Researcher: Which surface does this nanobody cover on its target, a Uma2 family endonuclease from the Terrabacteria group?

Target sequence: MAETSTVTTAEDLLRLPDDGKRRELVRGELREMVPAGARHGSVVMALAAPLSQHARTSRLGIVLAAKTGFRLSRNPDTVRAPDVSFVARERVPVGGPPDGYWDLAPDLAVEVVSPNDAAAEVQAKVQMWLEAGSRLVWVVYPATRSVVVHRSLKDISTLTAADVLDGGEVVPGFELCVAEAFE

Starting nanobody: QVQLVESGGGLAQAGGSLRLSCAASGRIDSTYFMAWFRQPPGKEREFVAAGSWSGAFTYYADSVKGRFTISRDNAKNTVYLQMNSLKPEDTAVYYCAAFRGGVSEESADFDYWGQGTQVTVSS

Backbone model:
């Protein structure tokens, strides 16, 4: 049996042809995904836009959109791309974010669940972000119009459409009615 | 401010083992990566190993992979470097470092450094 591709590093991943597929690395193993659906994109923007406006206005840091890659480990490489992310200002270099993938875990990672996502994979992503150093993870469930807030492996809150999503200490002063993410 | 204090260095024979410790204090949290660097005699400081706060993400220089293991005790805010199968080439001053930026092998990226601990490996 012939050896498969040697795409195992972030640099290898960046060199792949732009064929429209989303790609990640998990401990050197390439993962490919199809484009997200329109409802997923709408929910992503309903979260990212107000989050970005607040972060800019309050000079808290940088909000990054879907498919921004973060390198969480090397040799073997792990590169993951959350739907929305926030990196606190003190972690942003003077010249701004790097041109390529960012070699850090974001302070906030947001994952919007698609109909095809397996529950075990969503949970694995949450654990991965927290273990890599994220301080806050939001898992957004369009099907149930809910958000699960993970502040740690043991500090978890479920918010429904009637609740307010807030940034806590990670994105101070940010608030969004959960229902608004699903309009 | 983060303060780092290394310990556990000393003399070892080739093939032997040593365990280095780095106690961290101050304003340190889960966003920090902890690393070990070393400076061999007459050479530039070089990367050895790094790990995330949780210990779930680790990485190593090729020269030590399979022989050295980085680990962490978060209750003590302490990171360890278990060094097995030591070689005379491992002789160096070993430094603990911390970086609130993530994955890096570049010493210039690290904001906090310990004072170093000497490791000497004799044949």
């Amino acid at each position: 049996m012939a050896e498969t591709s040697t795409v195992t590093t972030a640099e290898d991943l960046l060199r792949l042809p732009d064929d429209g597929k989303r790609r990640e690395l998990v401990r050197g193993e390439l993962r490919e995904m199809v484009p997200a659906g329109a409802r997923h994109g709408s929910v992503v923007m309903a979260l990212a836009a107000p989050l970005s406006q607040h972060a800019r206005t309050s000079r808290l840091g940088i909000v990054l959109a879907a498919k921004t890659g973060f390198r969480l480990s090397r040799n073997p490489d792990t590169v993951r791309a959350p739907d929305v992310s926030f990196v606190a200002r003190e972690r942003v270099p003077v010249g701004g974010p790097p041109d390529g993938y960012w070699d850090l875990a974001p302070d906030l990672a947001v994952e919007v669940v698609s109909p095809n996502d397996a529950a075990a994979e969503v949970q694995a992503k949450v654990q991965m972000w927290l273990e890599a150093g994220s301080r806050l993870v939001w898992v957004v469930y369009p099907a149930t119009r809910s958000v699960v807030v993970h502040r740690s492996l043991k500090d978890i809150s479920t918010l429904t459409a009637a609740d307010v999503l807030d940034g806590g200490e990670v994105v101070p002063g940010f608030e969004l009615c959960v229902a608004e993410a699903f309009e | 401010q983060v303060q780092l204090v290394e310990s556990g260095g000393g003399l070892a024979q080739a093939g032997g083992s040593l365990r280095l410790s780095c106690a961290a204090s101050g304003r340190i949290d889960s966003t920090y990566f902890m690393a070990w660097f070393r400076q061999p005699p007459g050479k530039e400081r070089e990367f050895v190993a790094a790990g995330s706060w949780s210990g779930a993400f680790t990485y190593y220089a090729d020269s030590v992979k399979g022989r050295f293991t980085i680990s962490r005790d978060n209750a003590k805010n302490t990171v360890y470097l278990q060094m097995n199968s030591l070689k005379p080439e491992d002789t160096a001053v070993y430094y603990c470092a911390a970086f609130r930026g993530g994955v890096s092998e570049e010493s210039a990226d690290f904001d906090y450094w310990g004072q170093g601990t000497q490791v000497t490996v004799s044949s």

Modeller: The patch of interest spans helices, strands and loops, and is rich in charged side chains. Numbering is sequential along each chain, with no antibody scheme. All structures and outcomes here are computed, so real binding may differ. Each step alters the best design so far, the parent.

Researcher: Is there any binding benefit from V103M in CDR3?

Modeller: Yes, a large predicted benefit. The starting design has no reliable pose, whereas M103 lies against target R71, L72, S73, R74 and D103, with a backbone-to-backbone hydrogen bond to D103. Methionine's long, flexible side chain probably reaches surface that valine cannot. This becomes the parent.

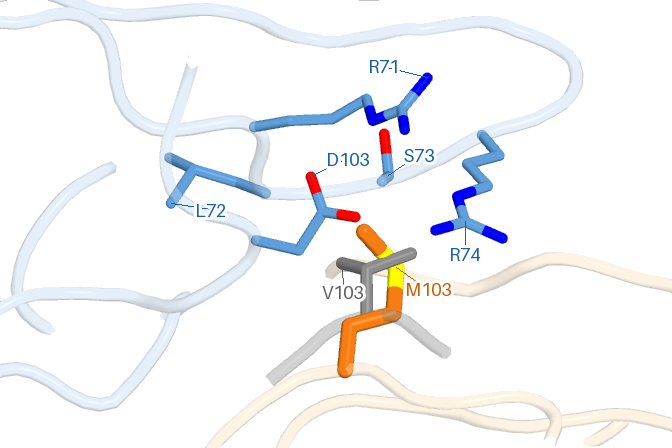
V103M beside target R71 to R74 and D103, with the old side chain gray, the new one orange and target residues blue. Each close-up shows one of several predicted models, with close polar atoms joined by dashes; only those that persist from model to model count as bonds in the text.

Researcher: Characterise the effect of S30A in CDR1.

Modeller: Very unfavourable: predicted binding suffers. S30 rests on target G133 and hydrogen-bonds to its backbone. Alanine lacks the hydroxyl, and the pose becomes uncertain, suggesting that this bond is an anchor.

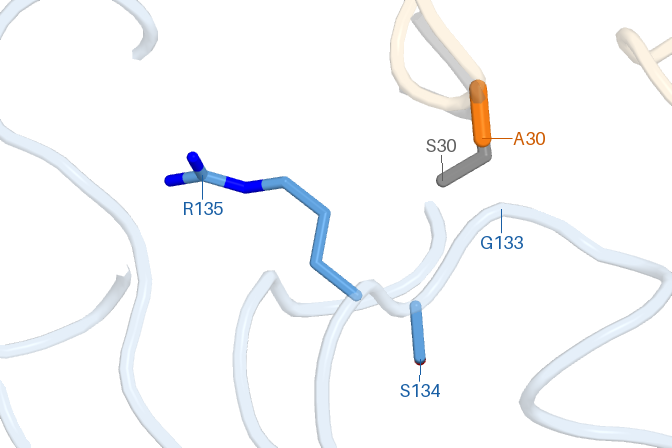
S30A near target G133, S134 and R135.

Researcher: Rate T31Y, also in CDR1, for affinity.

Modeller: Strongly negative, most likely. T31 sits against target R91 and R135, but tyrosine leaves no dependable pose. Its ring may be too large for that space.

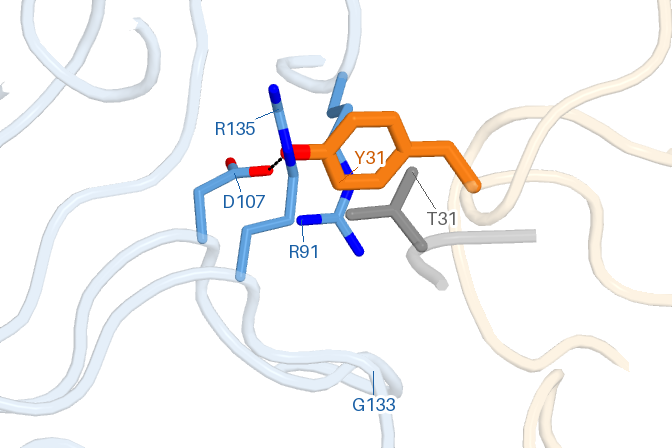
T31Y near target R91 and R135.

Researcher: What is the net effect of F57Y in CDR2?

Modeller: Essentially none on predicted binding. F57 contacts target L72, S73, T78, E131 and A132. Tyrosine keeps all but T78, while binder D29 gains a salt bridge to target R135. The added hydroxyl seems tolerated here, but the parent keeps phenylalanine.

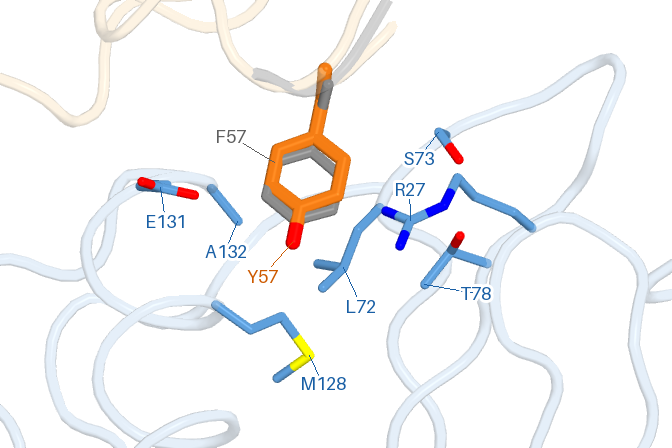
F57Y among target L72, S73, T78, E131 and A132.

Researcher: How's binding affected by S30Y?

Modeller: Very negatively, in the prediction. Serine's bond to target G133 gives way to an unresolved pose. Tyrosine has a hydroxyl too, but presumably holds it too far out to substitute.

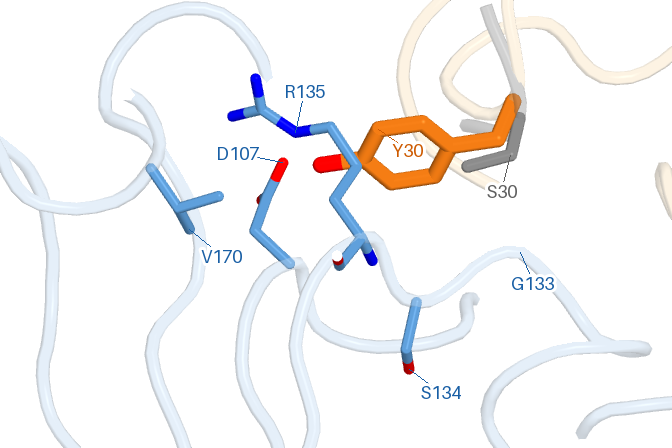
S30Y laid onto the parent's pose, near target G133, S134 and R135.

Researcher: Does F57V bring any benefit?

Modeller: None. It's a major predicted liability. The ring spans from target L72 and S73 to E131 and A132, and with valine no convincing pose remains. Being hydrophobic is apparently insufficient without that reach.

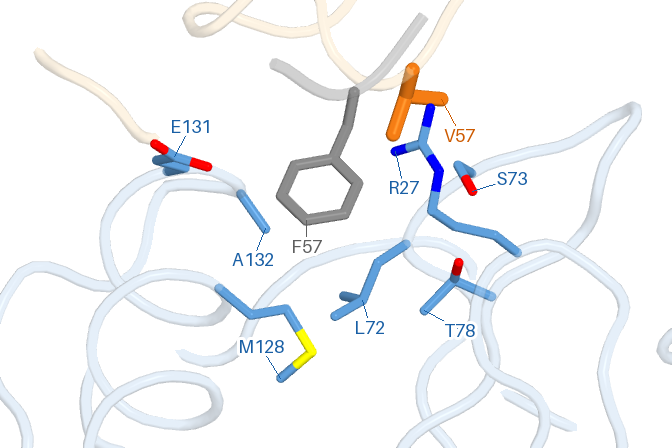
F57V among target L72, S73, E131 and A132.

Researcher: How would you characterise S52V in CDR2?

Modeller: Favourable: modelled binding improves. S52 hydrogen-bonds to the backbone of target E131, while valine only grazes E131 and A132, and binder F57 loses contact with target L72. Those contacts don't explain the gain. The parent now carries V103M/S52V.

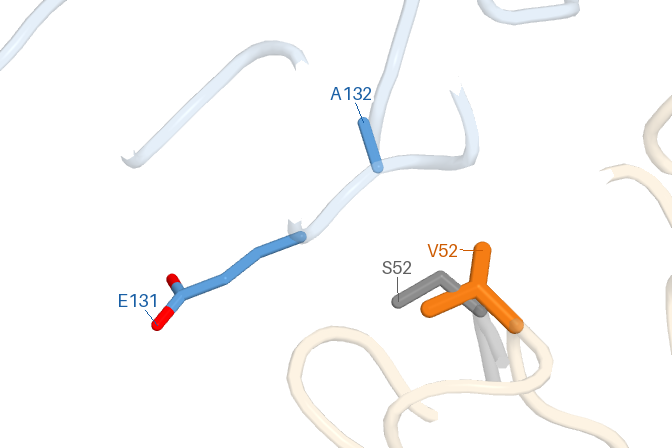
S52V beside target E131 and A132.

Researcher: Is G101Y in CDR3 positive, negative or null for affinity?

Modeller: Negative, by prediction. G101 brushes target R91 and L104. Tyrosine instead meets target I62, L64 and P97, with the nanobody in a different pose. The original arrangement may have no room for a ring.

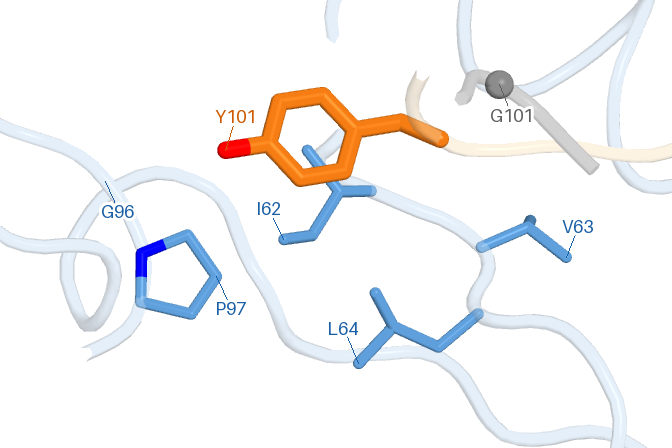
G101Y near target I62, L64 and P97, with the old binder laid onto the new pose.

Researcher: What is the net result of D29W in CDR1?

Modeller: A large net loss in computed binding. Aspartate's salt bridge to target R135 is traded for packing on A88, E90 and R135. Binder R100 also loses its salt bridge to target E90 and its contact with R91. The added bulk seems a poor replacement for paired charges.

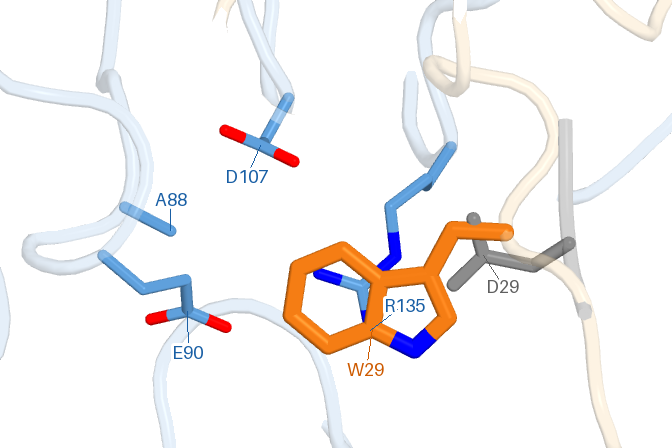
D29W near target A88, E90 and R135.

Researcher: How does F57Y affect binding on the current parent?

Modeller: Very negatively, the prediction says. Tyrosine keeps phenylalanine's contacts with target S73 and A132 and adds E131, while the backbone hydrogen bond to target R91 passes from binder R100 to G101. These shifts don't clearly explain so large a drop. Still, a swap that is neutral with S52 is costly with V52, so context matters.

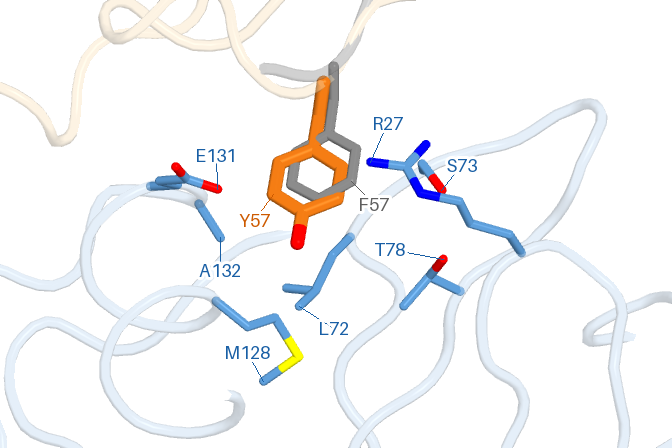
F57Y on the V52 parent, near target S73, E131 and A132.

Researcher: Any benefit from G102L in CDR3?

Modeller: No, a heavy predicted cost. G102 lightly touches target D103 and L104, and leucine leaves the placement uncertain. The loop may need glycine's small size or backbone freedom.

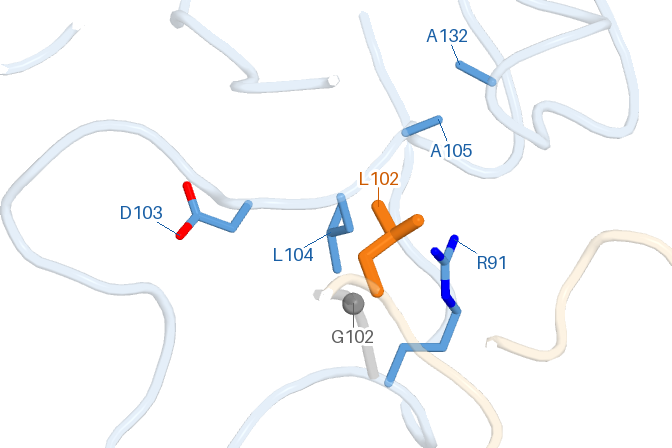
G102L laid onto the parent's pose, near target D103 and L104.

Researcher: Characterise the effect of S30D.

Modeller: Highly unfavourable: expected binding suffers, and the pose is again unreliable. Aspartate is small and polar, but cannot donate a hydrogen bond as serine can. Like alanine and tyrosine, it probably fails to reproduce serine's fit against target G133.

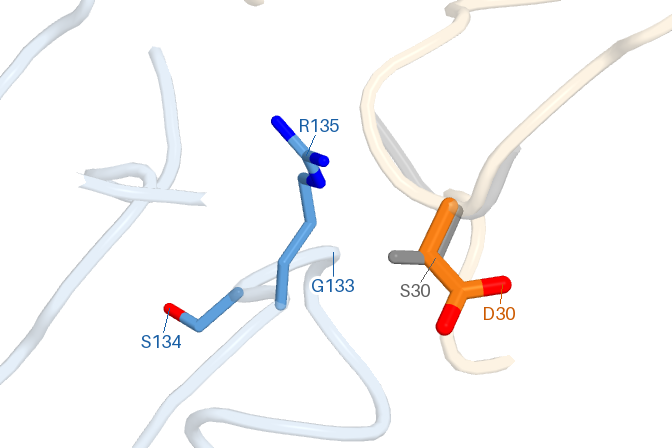
S30D laid onto the parent's pose, near target G133, S134 and R135.

Researcher: Rate F33H in CDR1 for affinity.

Modeller: Positive, most likely. Neither phenylalanine nor histidine touches the target consistently, so contacts offer no explanation. An indirect effect on the nanobody's loops is possible. The swap joins the parent.

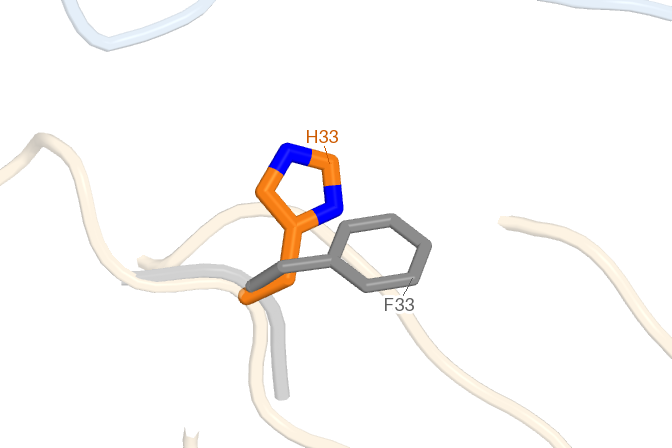
F33H, with no target residue close enough to be drawn.

Researcher: What is the net effect of changing the parent by D29S?

Modeller: A net loss in predicted binding. Serine gives up the packing and salt bridge with target R135, and binder R100 loses its bridge to target D107. New contacts from binder V52, F57 and K65 to target A132, L72 and N75, respectively, apparently don't compensate. As with tryptophan, the missing negative charge is a plausible cause.

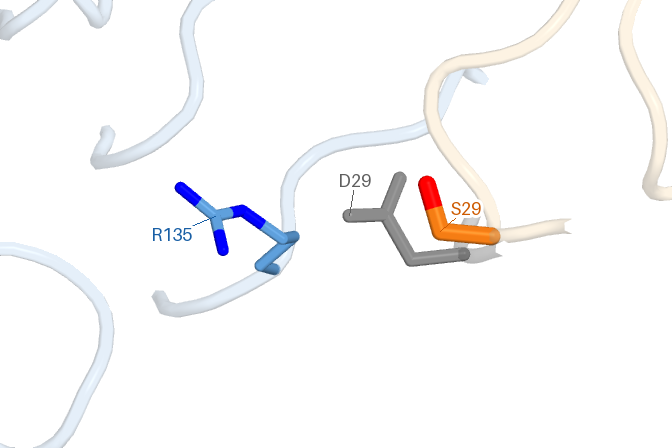
D29S beside target R135.

Researcher: How's binding affected by G102K?

Modeller: It falls sharply in the prediction. Glycine's slight contact with target D103 and L104 gives way to no trustworthy pose. Lysine might have paired with that aspartate, but it fares like leucine, suggesting a problem of space or loop shape.

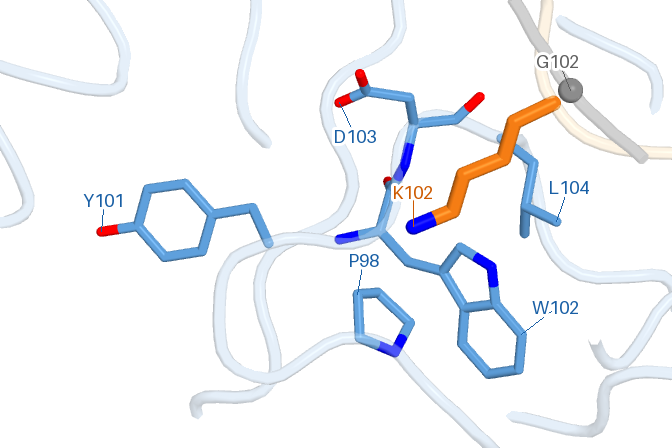
G102K laid onto the parent's pose, near target Y101, W102, D103 and L104.

Researcher: Does binding benefit from G101A?

Modeller: No, it's a serious liability as modelled. Glycine skims target R91, D103 and L104, whereas alanine rests on R91 alone. With even a methyl costly, the loop may depend on glycine's flexibility or close approach.

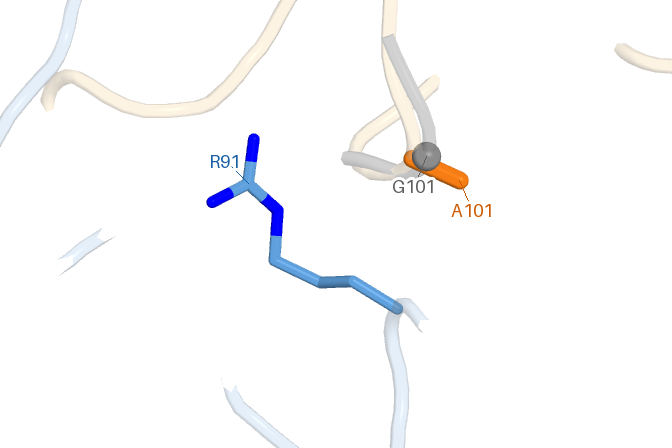
G101A beside target R91.

Researcher: How would you describe R100T in CDR3?

Modeller: Very unfavourable: computed binding suffers. Threonine keeps the backbone hydrogen bond to target R91, but loses the packing on it and the salt bridge to D107. Those seem to outweigh any repulsion arginine feels from nearby target R91 and R135.

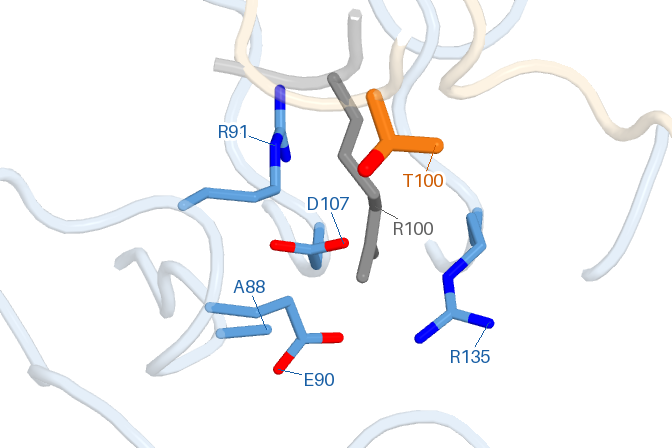
R100T near target R91, D107 and R135.

Researcher: Which design comes out best overall?

Modeller: The one carrying F33H/S52V/V103M. It has a confidently modelled interface and is predicted to bind far better than the start.

Final sequence: QVQLVESGGGLAQAGGSLRLSCAASGRIDSTYHMAWFRQPPGKEREFVAAGVWSGAFTYYADSVKGRFTISRDNAKNTVYLQMNSLKPEDTAVYYCAAFRGGMSEESADFDYWGQGTQVTVSS

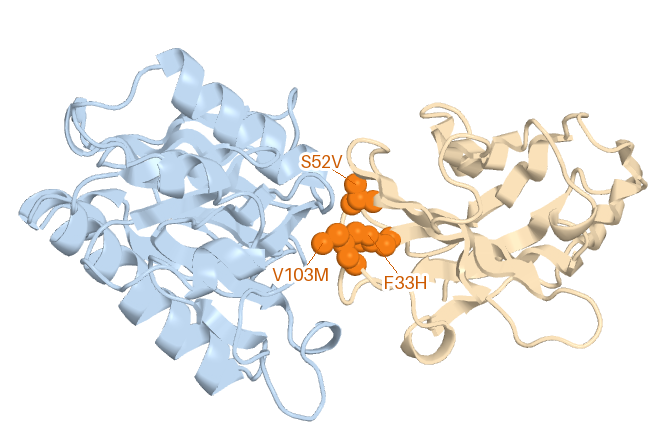
The whole final complex, with the target pale blue, the binder pale orange and side chains that differ from the start as orange spheres.

Researcher: What does this target want from a binder?

Modeller: In CDR1, the predictions favor an acidic D29 facing target R135, a small hydrogen-bond donor, S30, at the backbone of target G133, and compact T31 against target R91 and R135.

In CDR2, they favor the F57 ring over target S73, E131 and A132. Binder S54 and A56 also meet E131, though neither is varied here. Valine at binder position 52 and histidine at 33 are preferred for reasons the contacts leave open.

In CDR3, they favor a long, basic R100 reaching target D107, glycines at 101 and 102, and flexible M103 along target R71 to R74. Binder E105, also unvaried, pairs with target R74.

They argue against removing the charges at binder positions 29 and 100, replacing S30, enlarging T31 or either glycine, shrinking F57, or combining Y57 with V52.